# Editing a minibinder against a Kribbella acetyltransferase

Our target is a GNAT family acetyltransferase from Kribbella, or possibly one domain of it: MVWVDRAASDSSMVYFGIFRDQALIGQIFLHDRDEQQREALVGYHVFSAAHRGTGTGTAALRLLQRYVVEQLPLKRIIVITSTDNRASQRLAMRCGFALAGAPSEDPDGLLYEWMVPLG

We start from this 73-residue minibinder: IYLIPAEVYKEDGYYLVKSIYPEKPDLSKFDDILLDKIDKIKKNKDGTYTVTYKVPPEELEDFLKALFINLAN

Predicted starting complex, target first:
Amino acid sequence: MVWVDRAASDSSMVYFGIFRDQALIGQIFLHDRDEQQREALVGYHVFSAAHRGTGTGTAALRLLQRYVVEQLPLKRIIVITSTDNRASQRLAMRCGFALAGAPSEDPDGLLYEWMVPLG
Amino acid sequence: IYLIPAEVYKEDGYYLVKSIYPEKPDLSKFDDILLDKIDKIKKNKDGTYTVTYKVPPEELEDFLKALFINLAN
């Protein structure tokens, strides 16, 4: 019985390939969607170190935010990162996320939230 | 830069991955990784096509990379 509820909560994710000049350079995605709270976590990975911290993440996250506003019934999206990941912290802040404390599972982490504006 | 989406649904023992093509996909141009996983191809009312794949969990990351490259072409 317990596993049925957990499986239902993990039923969907949206993945995006990040492209520059026809080359796949990373991915950004929504995961751990909570349909009752209408929220999801954001994950991303830039495949090459040469593209990390160069504005690629900012552009991708802004495009994801637009997709969420236009296509998904979410109230907020969340970035969780660590205190020593300044690049991720700056990325979240540049894209309008607000620091909202630490995640309950990782008290040394940082939780940034973006409240989805009504369209 | 630009994003290409794919929807991923967790099922019991596999993932369903759905992608949308603006016109009928030319399967002769698909990598074997994609062809081996196709479950269903559906023409949508707006003239686009949805391809659905069944993907084992351990293969999902490599599959998505191949899928995004295919969708970009």

The site centres on the target strand running from S12 to R20, with Q22, L24 and I28 nearby and a helix carrying A60, L63 and L64. The binder meets it with its first strand and second helix. Every structure and binding outcome here is computed, not measured. Each trial edits the best design so far, which we call the baseline.

## 1. V8→L

If the binder takes on V8→L, its engagement with the target will likely be impaired. Binder V8 hydrogen-bonds through its backbone to target M13 and rests against target M13 and Y15. Leucine yields no reliable pose, perhaps because it is longer and less suited to a strand.

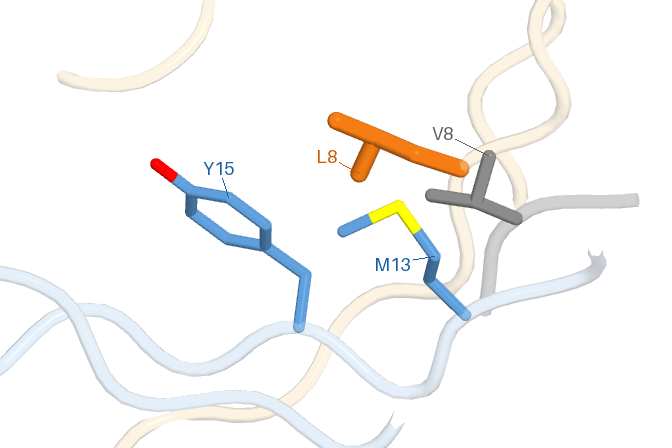
V8→L beside target M13 and Y15, with the old side chain gray, the new one orange and target residues blue. Only one of the repeated predictions is pictured each time, with dashes for its possible hydrogen bonds; the text goes by what most predictions agree on, which may be fewer bonds.

## 2. A72→F

Introduced into this binder, A72→F is a predicted setback for binding. A72, at the end of the second helix, touches target F19. Pairing two aromatic rings sounds attractive, but the binder's placement becomes uncertain. There may be too little room for another ring.

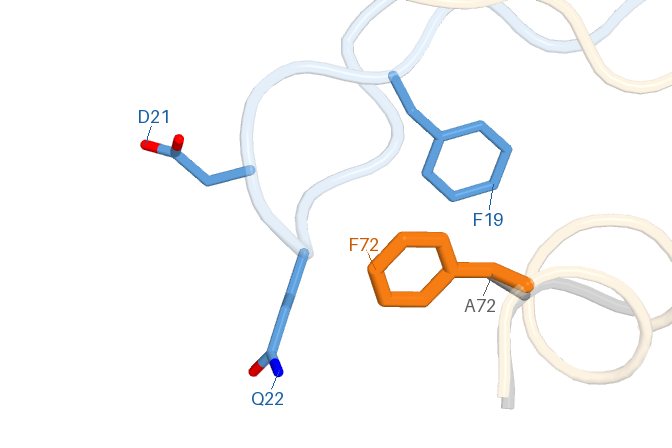
A72→F with target F19, D21 and Q22.

## 3. L3→T and F68→L

Our model suggests that L3→T with F68→L greatly hinders recognition of the target. Binder L3 sits in a hydrophobic pocket of target F16, I18, I28, A60 and L63, while binder F68 covers target Y15, F16, G17, F19 and L24. Both side chains shrink, and no dependable pose emerges. We cannot apportion the blame.

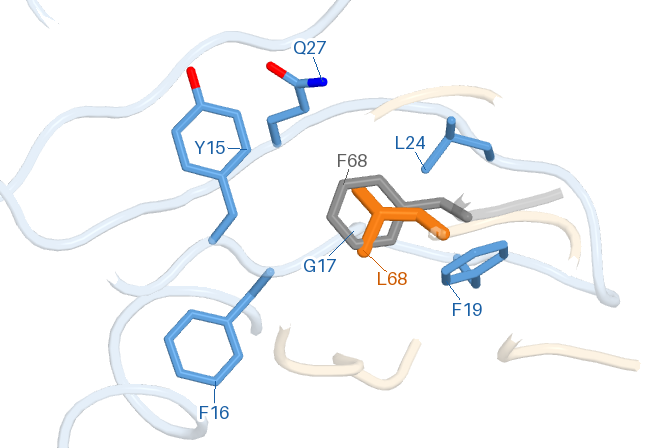
F68→L with target Y15, F16, G17, F19, L24 and Q27.

## 4. L3→F and Y15→F

Under L3→F and Y15→F, the interface is expected to become much weaker. Binder Y15, on the second strand, touches target M13 and loses only its hydroxyl, while position 3 brings a rigid ring to the pocket. Crowding is plausible, but with paired edits and an unresolved pose, that is a guess.

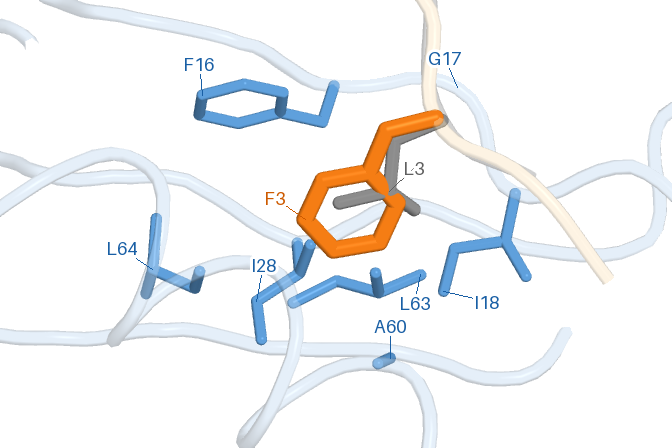
L3→F among target F16, I18, I28, A60, L63 and L64.

## 5. L3→I

If the binder takes on L3→I, its engagement will likely be preserved. Isoleucine keeps target F16, I18 and L63, and trades I28 and A60 for L64. Elsewhere, binder V8 and Y15 leave target M13's side chain, and binder I69 leaves target L24. The pocket seems to accept another aliphatic residue of the same size, but we keep leucine.

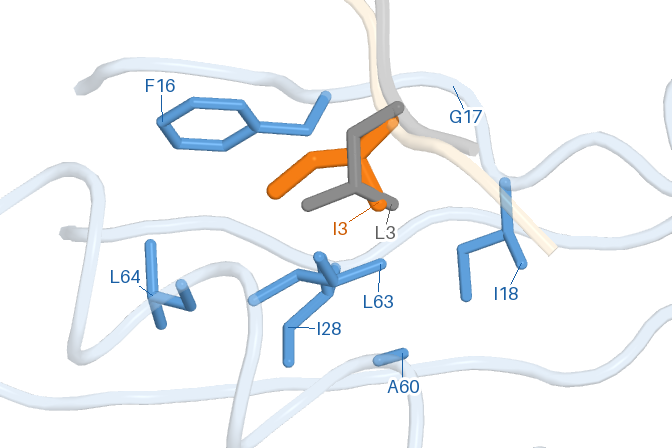
L3→I among target F16, I18, I28, A60, L63 and L64.

## 6. A72→N

Introduced into this binder, A72→N is a predicted improvement for binding. Asparagine retains alanine's contact with target F19 and adds hydrogen bonding to Q22, in a target loop. Where phenylalanine fared poorly, a compact amide appears both to fit and to find a polar partner. N72 joins the baseline.

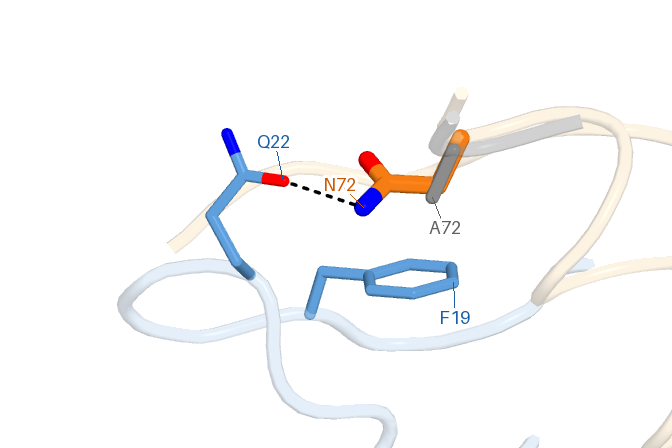
A72→N with target F19 and Q22.

## 7. A6→I

Our model suggests that A6→I hinders recognition. Either residue makes the backbone hydrogen bond from the binder's first strand to target Y15, but binder K65 now loses touch with target L24. The extra bulk may nudge the binder's helix, though the contacts don't establish that.

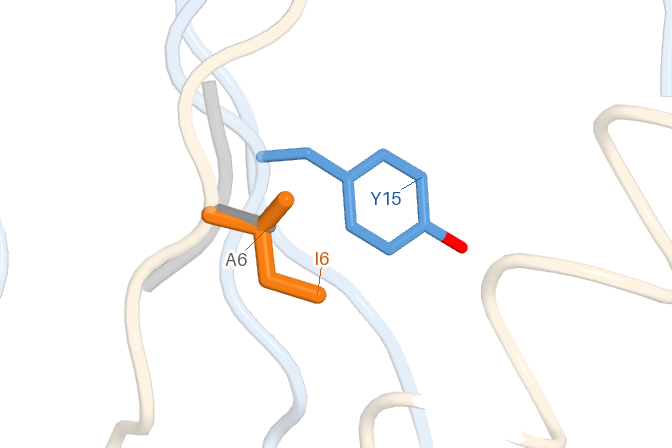
A6→I beside target Y15.

## 8. P57→E

Under P57→E, the interface is expected to become neither stronger nor weaker. Neither proline nor glutamate makes lasting contact with the target from this spot on the second helix, so the new charge presumably has little to act on. The baseline stands.

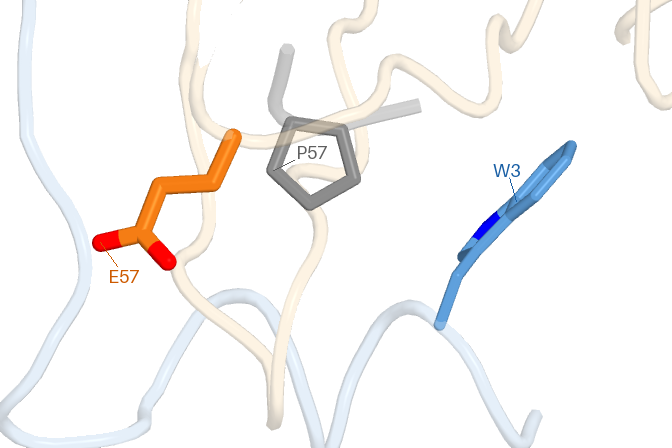
P57→E with target W3.

## 9. I4→P

If the binder takes on I4→P, its engagement will likely be severely impaired. Binder I4 pairs its backbone with target G17 and leans on target F19. Proline has no amide hydrogen to donate and fits poorly within a sheet. Broken strand pairing would explain why no trustworthy pose remains.

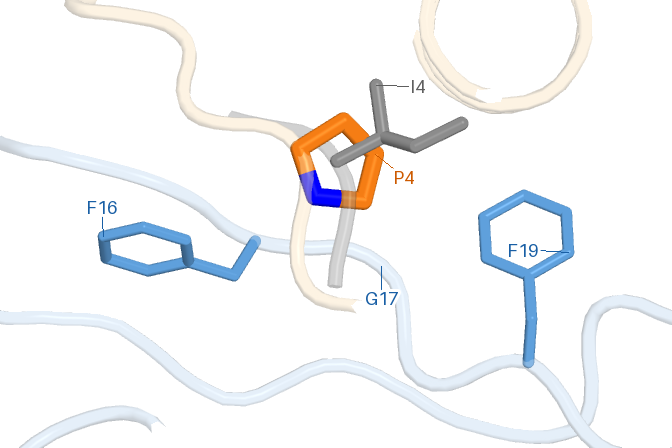
I4→P with target F16, G17 and F19.

## 10. L3→Q

Introduced into this binder, L3→Q is a major predicted setback. In the current baseline, L3 contacts target F16, I18, I28 and L63. Glutamine keeps only F16 and L63. This time position 3 changes alone, and the likely lesson is that a polar amide is costly in a greasy pocket.

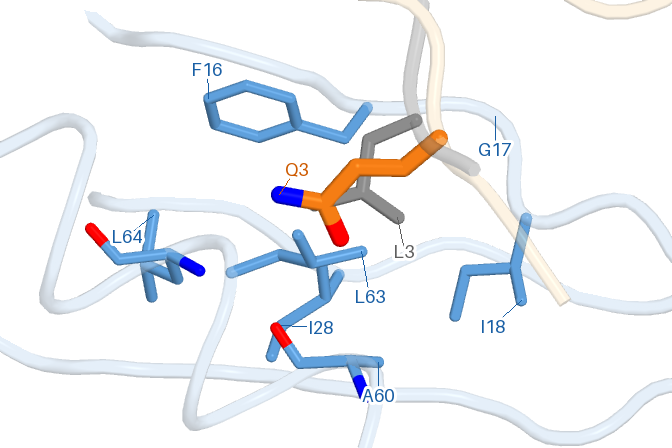
L3→Q among target F16, I18, I28, A60, L63 and L64.

## 11. L3→F and V8→I

Our model suggests that L3→F with V8→I greatly hinders recognition. We are enlarging both the pocket residue and the valine lying against target M13 and Y15, and the binder cannot be placed with any certainty. Both designs with F3 fare badly, but each carries another edit, so the ring's role remains unproven.

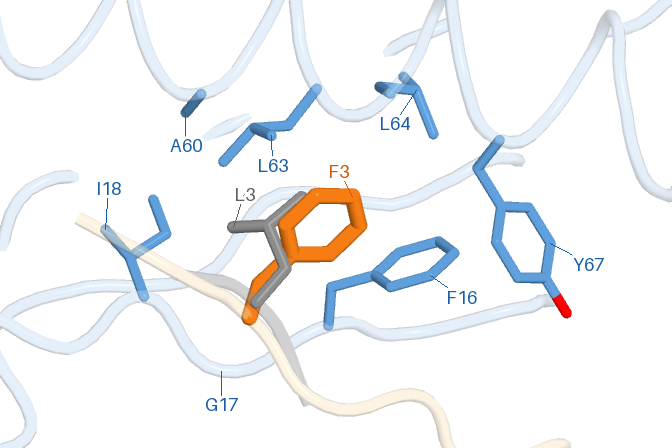
L3→F among target F16, I18, A60, L63, L64 and Y67.

## 12. Y2→A

Under Y2→A, the interface is expected to become weaker. Binder Y2 engages target F19 through both backbone hydrogen bonding and side-chain packing. Alanine preserves the backbone pairing but gives up the packing, which suggests that the ring contributes.

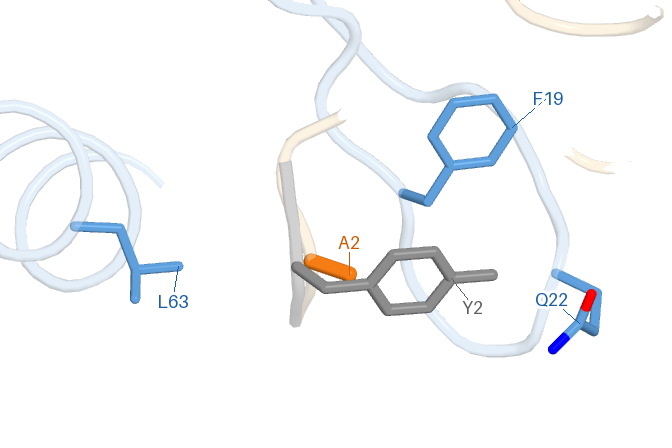
Y2→A with target F19, Q22 and L63.

## 13. K10→V

If the binder takes on K10→V, its engagement will likely be preserved. Binder K10, far along the first strand, only grazes target S11, whereas valine settles against target A8. That peripheral contact apparently adds little, and lysine stays.

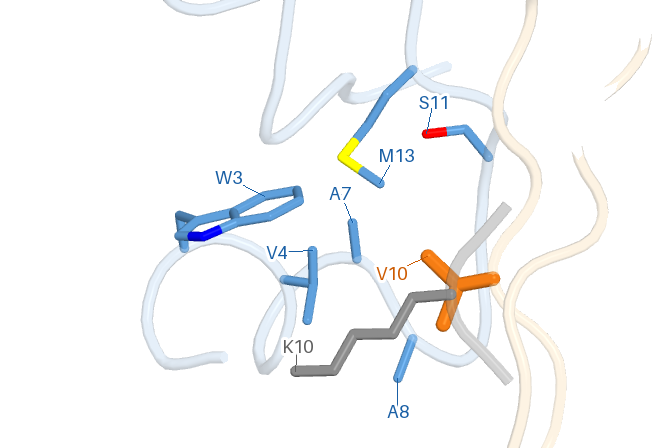
K10→V with target W3, V4, A7, A8, S11 and M13.

## 14. Y2→R

Introduced into this binder, Y2→R is a predicted setback. Like alanine, arginine keeps the backbone bond to target F19 and loses the side-chain contact. Length evidently doesn't substitute for tyrosine's ring, so aromatic packing is probably what matters.

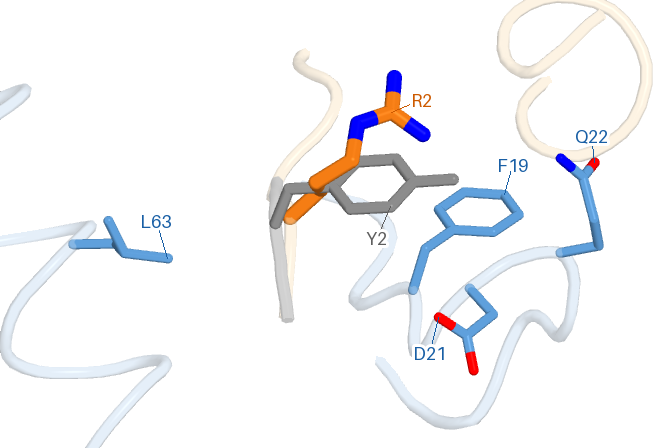
Y2→R with target F19, D21, Q22 and L63.

## 15. F68→M and N70→H

Our model suggests that F68→M with N70→H greatly enhances recognition. On the binder's second helix, M68 keeps target Y15, G17, F19 and L24 but releases F16. Position 70 has no persistent target contact before or after. Binder V8 also stops touching target Y15, and binder Y15 stops touching target M13.

So the contacts don't explain the gain. Flexible methionine may fit the target's surface more comfortably, but neither edit is tested alone. Both enter the baseline.

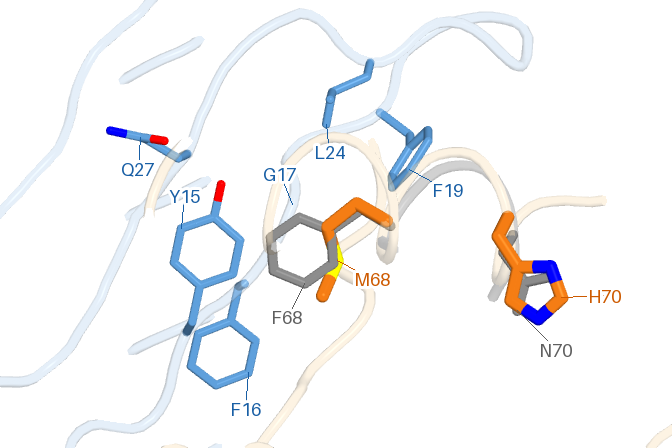
F68→M, made together with N70→H, with target Y15, F16, G17, F19, L24 and Q27.

## 16. E61→M

Under E61→M, the interface is expected to become weaker. From the second helix, glutamate and methionine alike just brush target Q27, so the contacts offer no explanation. Replacing a charge with a hydrophobic side chain at the rim may simply be unfavorable.

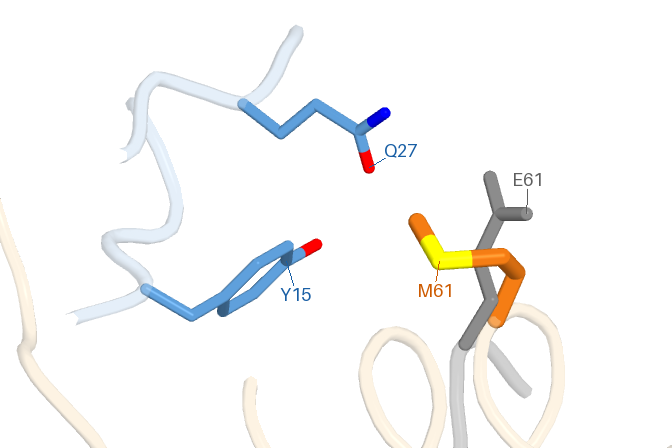
E61→M with target Y15 and Q27.

## 17. P5→V and Y9→S

If the binder takes on P5→V and Y9→S, its engagement will likely be severely impaired. On the first strand, P5 rests on target F16 and Y9 on target S12. The variant has no well-defined pose. Losing proline's backbone constraint, tyrosine's broad surface, or both could be responsible.

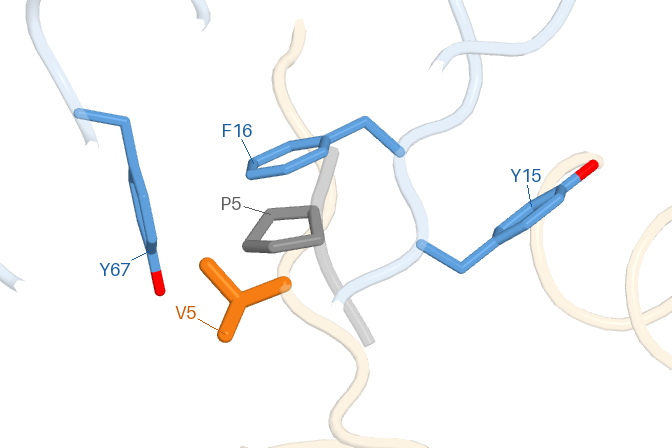
P5→V, with the variant laid onto the earlier design's pose, beside target Y15, F16 and Y67.

## What this target wants

The best design comes from trial 15 and carries F68→M, N70→H and A72→N. It is predicted to bind far better than the starting design, with a confidently modelled interface.

Here is its sequence: IYLIPAEVYKEDGYYLVKSIYPEKPDLSKFDDILLDKIDKIKKNKDGTYTVTYKVPPEELEDFLKALMIHLNN

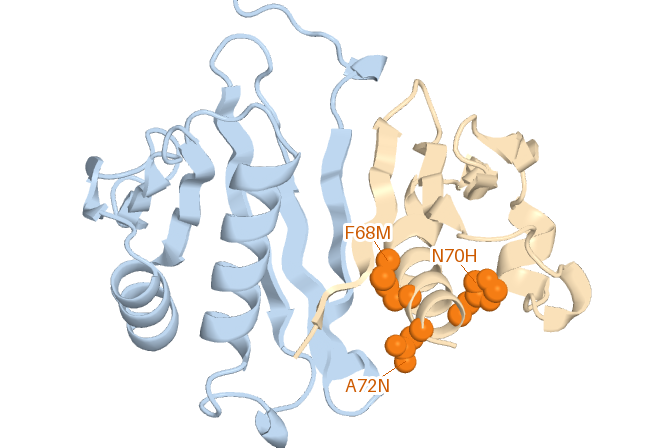
The whole final complex, with the target pale blue, the binder pale orange and side chains that differ from the start as orange spheres.

The predictions favor a binder that extends the target's sheet, pairing the backbones of binder positions 2, 4, 6 and 8 with target F19, G17, Y15 and M13. Along that strand, they favor an aromatic ring at 2 against target F19, and leucine or isoleucine at 3 in the pocket around target F16, I18 and L63. They also support keeping I4, a small A6 and a compact V8. Binder P5 and Y9 are best retained, though they are only tested together.

On the second helix, binder L64, K65, M68 and I69 cover the patch around target Y15 and L24. The predictions favor methionine at 68 together with histidine at 70, and a small polar asparagine at 72 that reaches target Q22. Binder positions 10 and 57 tolerate the edits tried.

The same predictions argue against proline at 4, a polar residue at 3, losing the ring at 2, methionine at 61, and bulky hydrophobic replacements at 6, 8 or 72.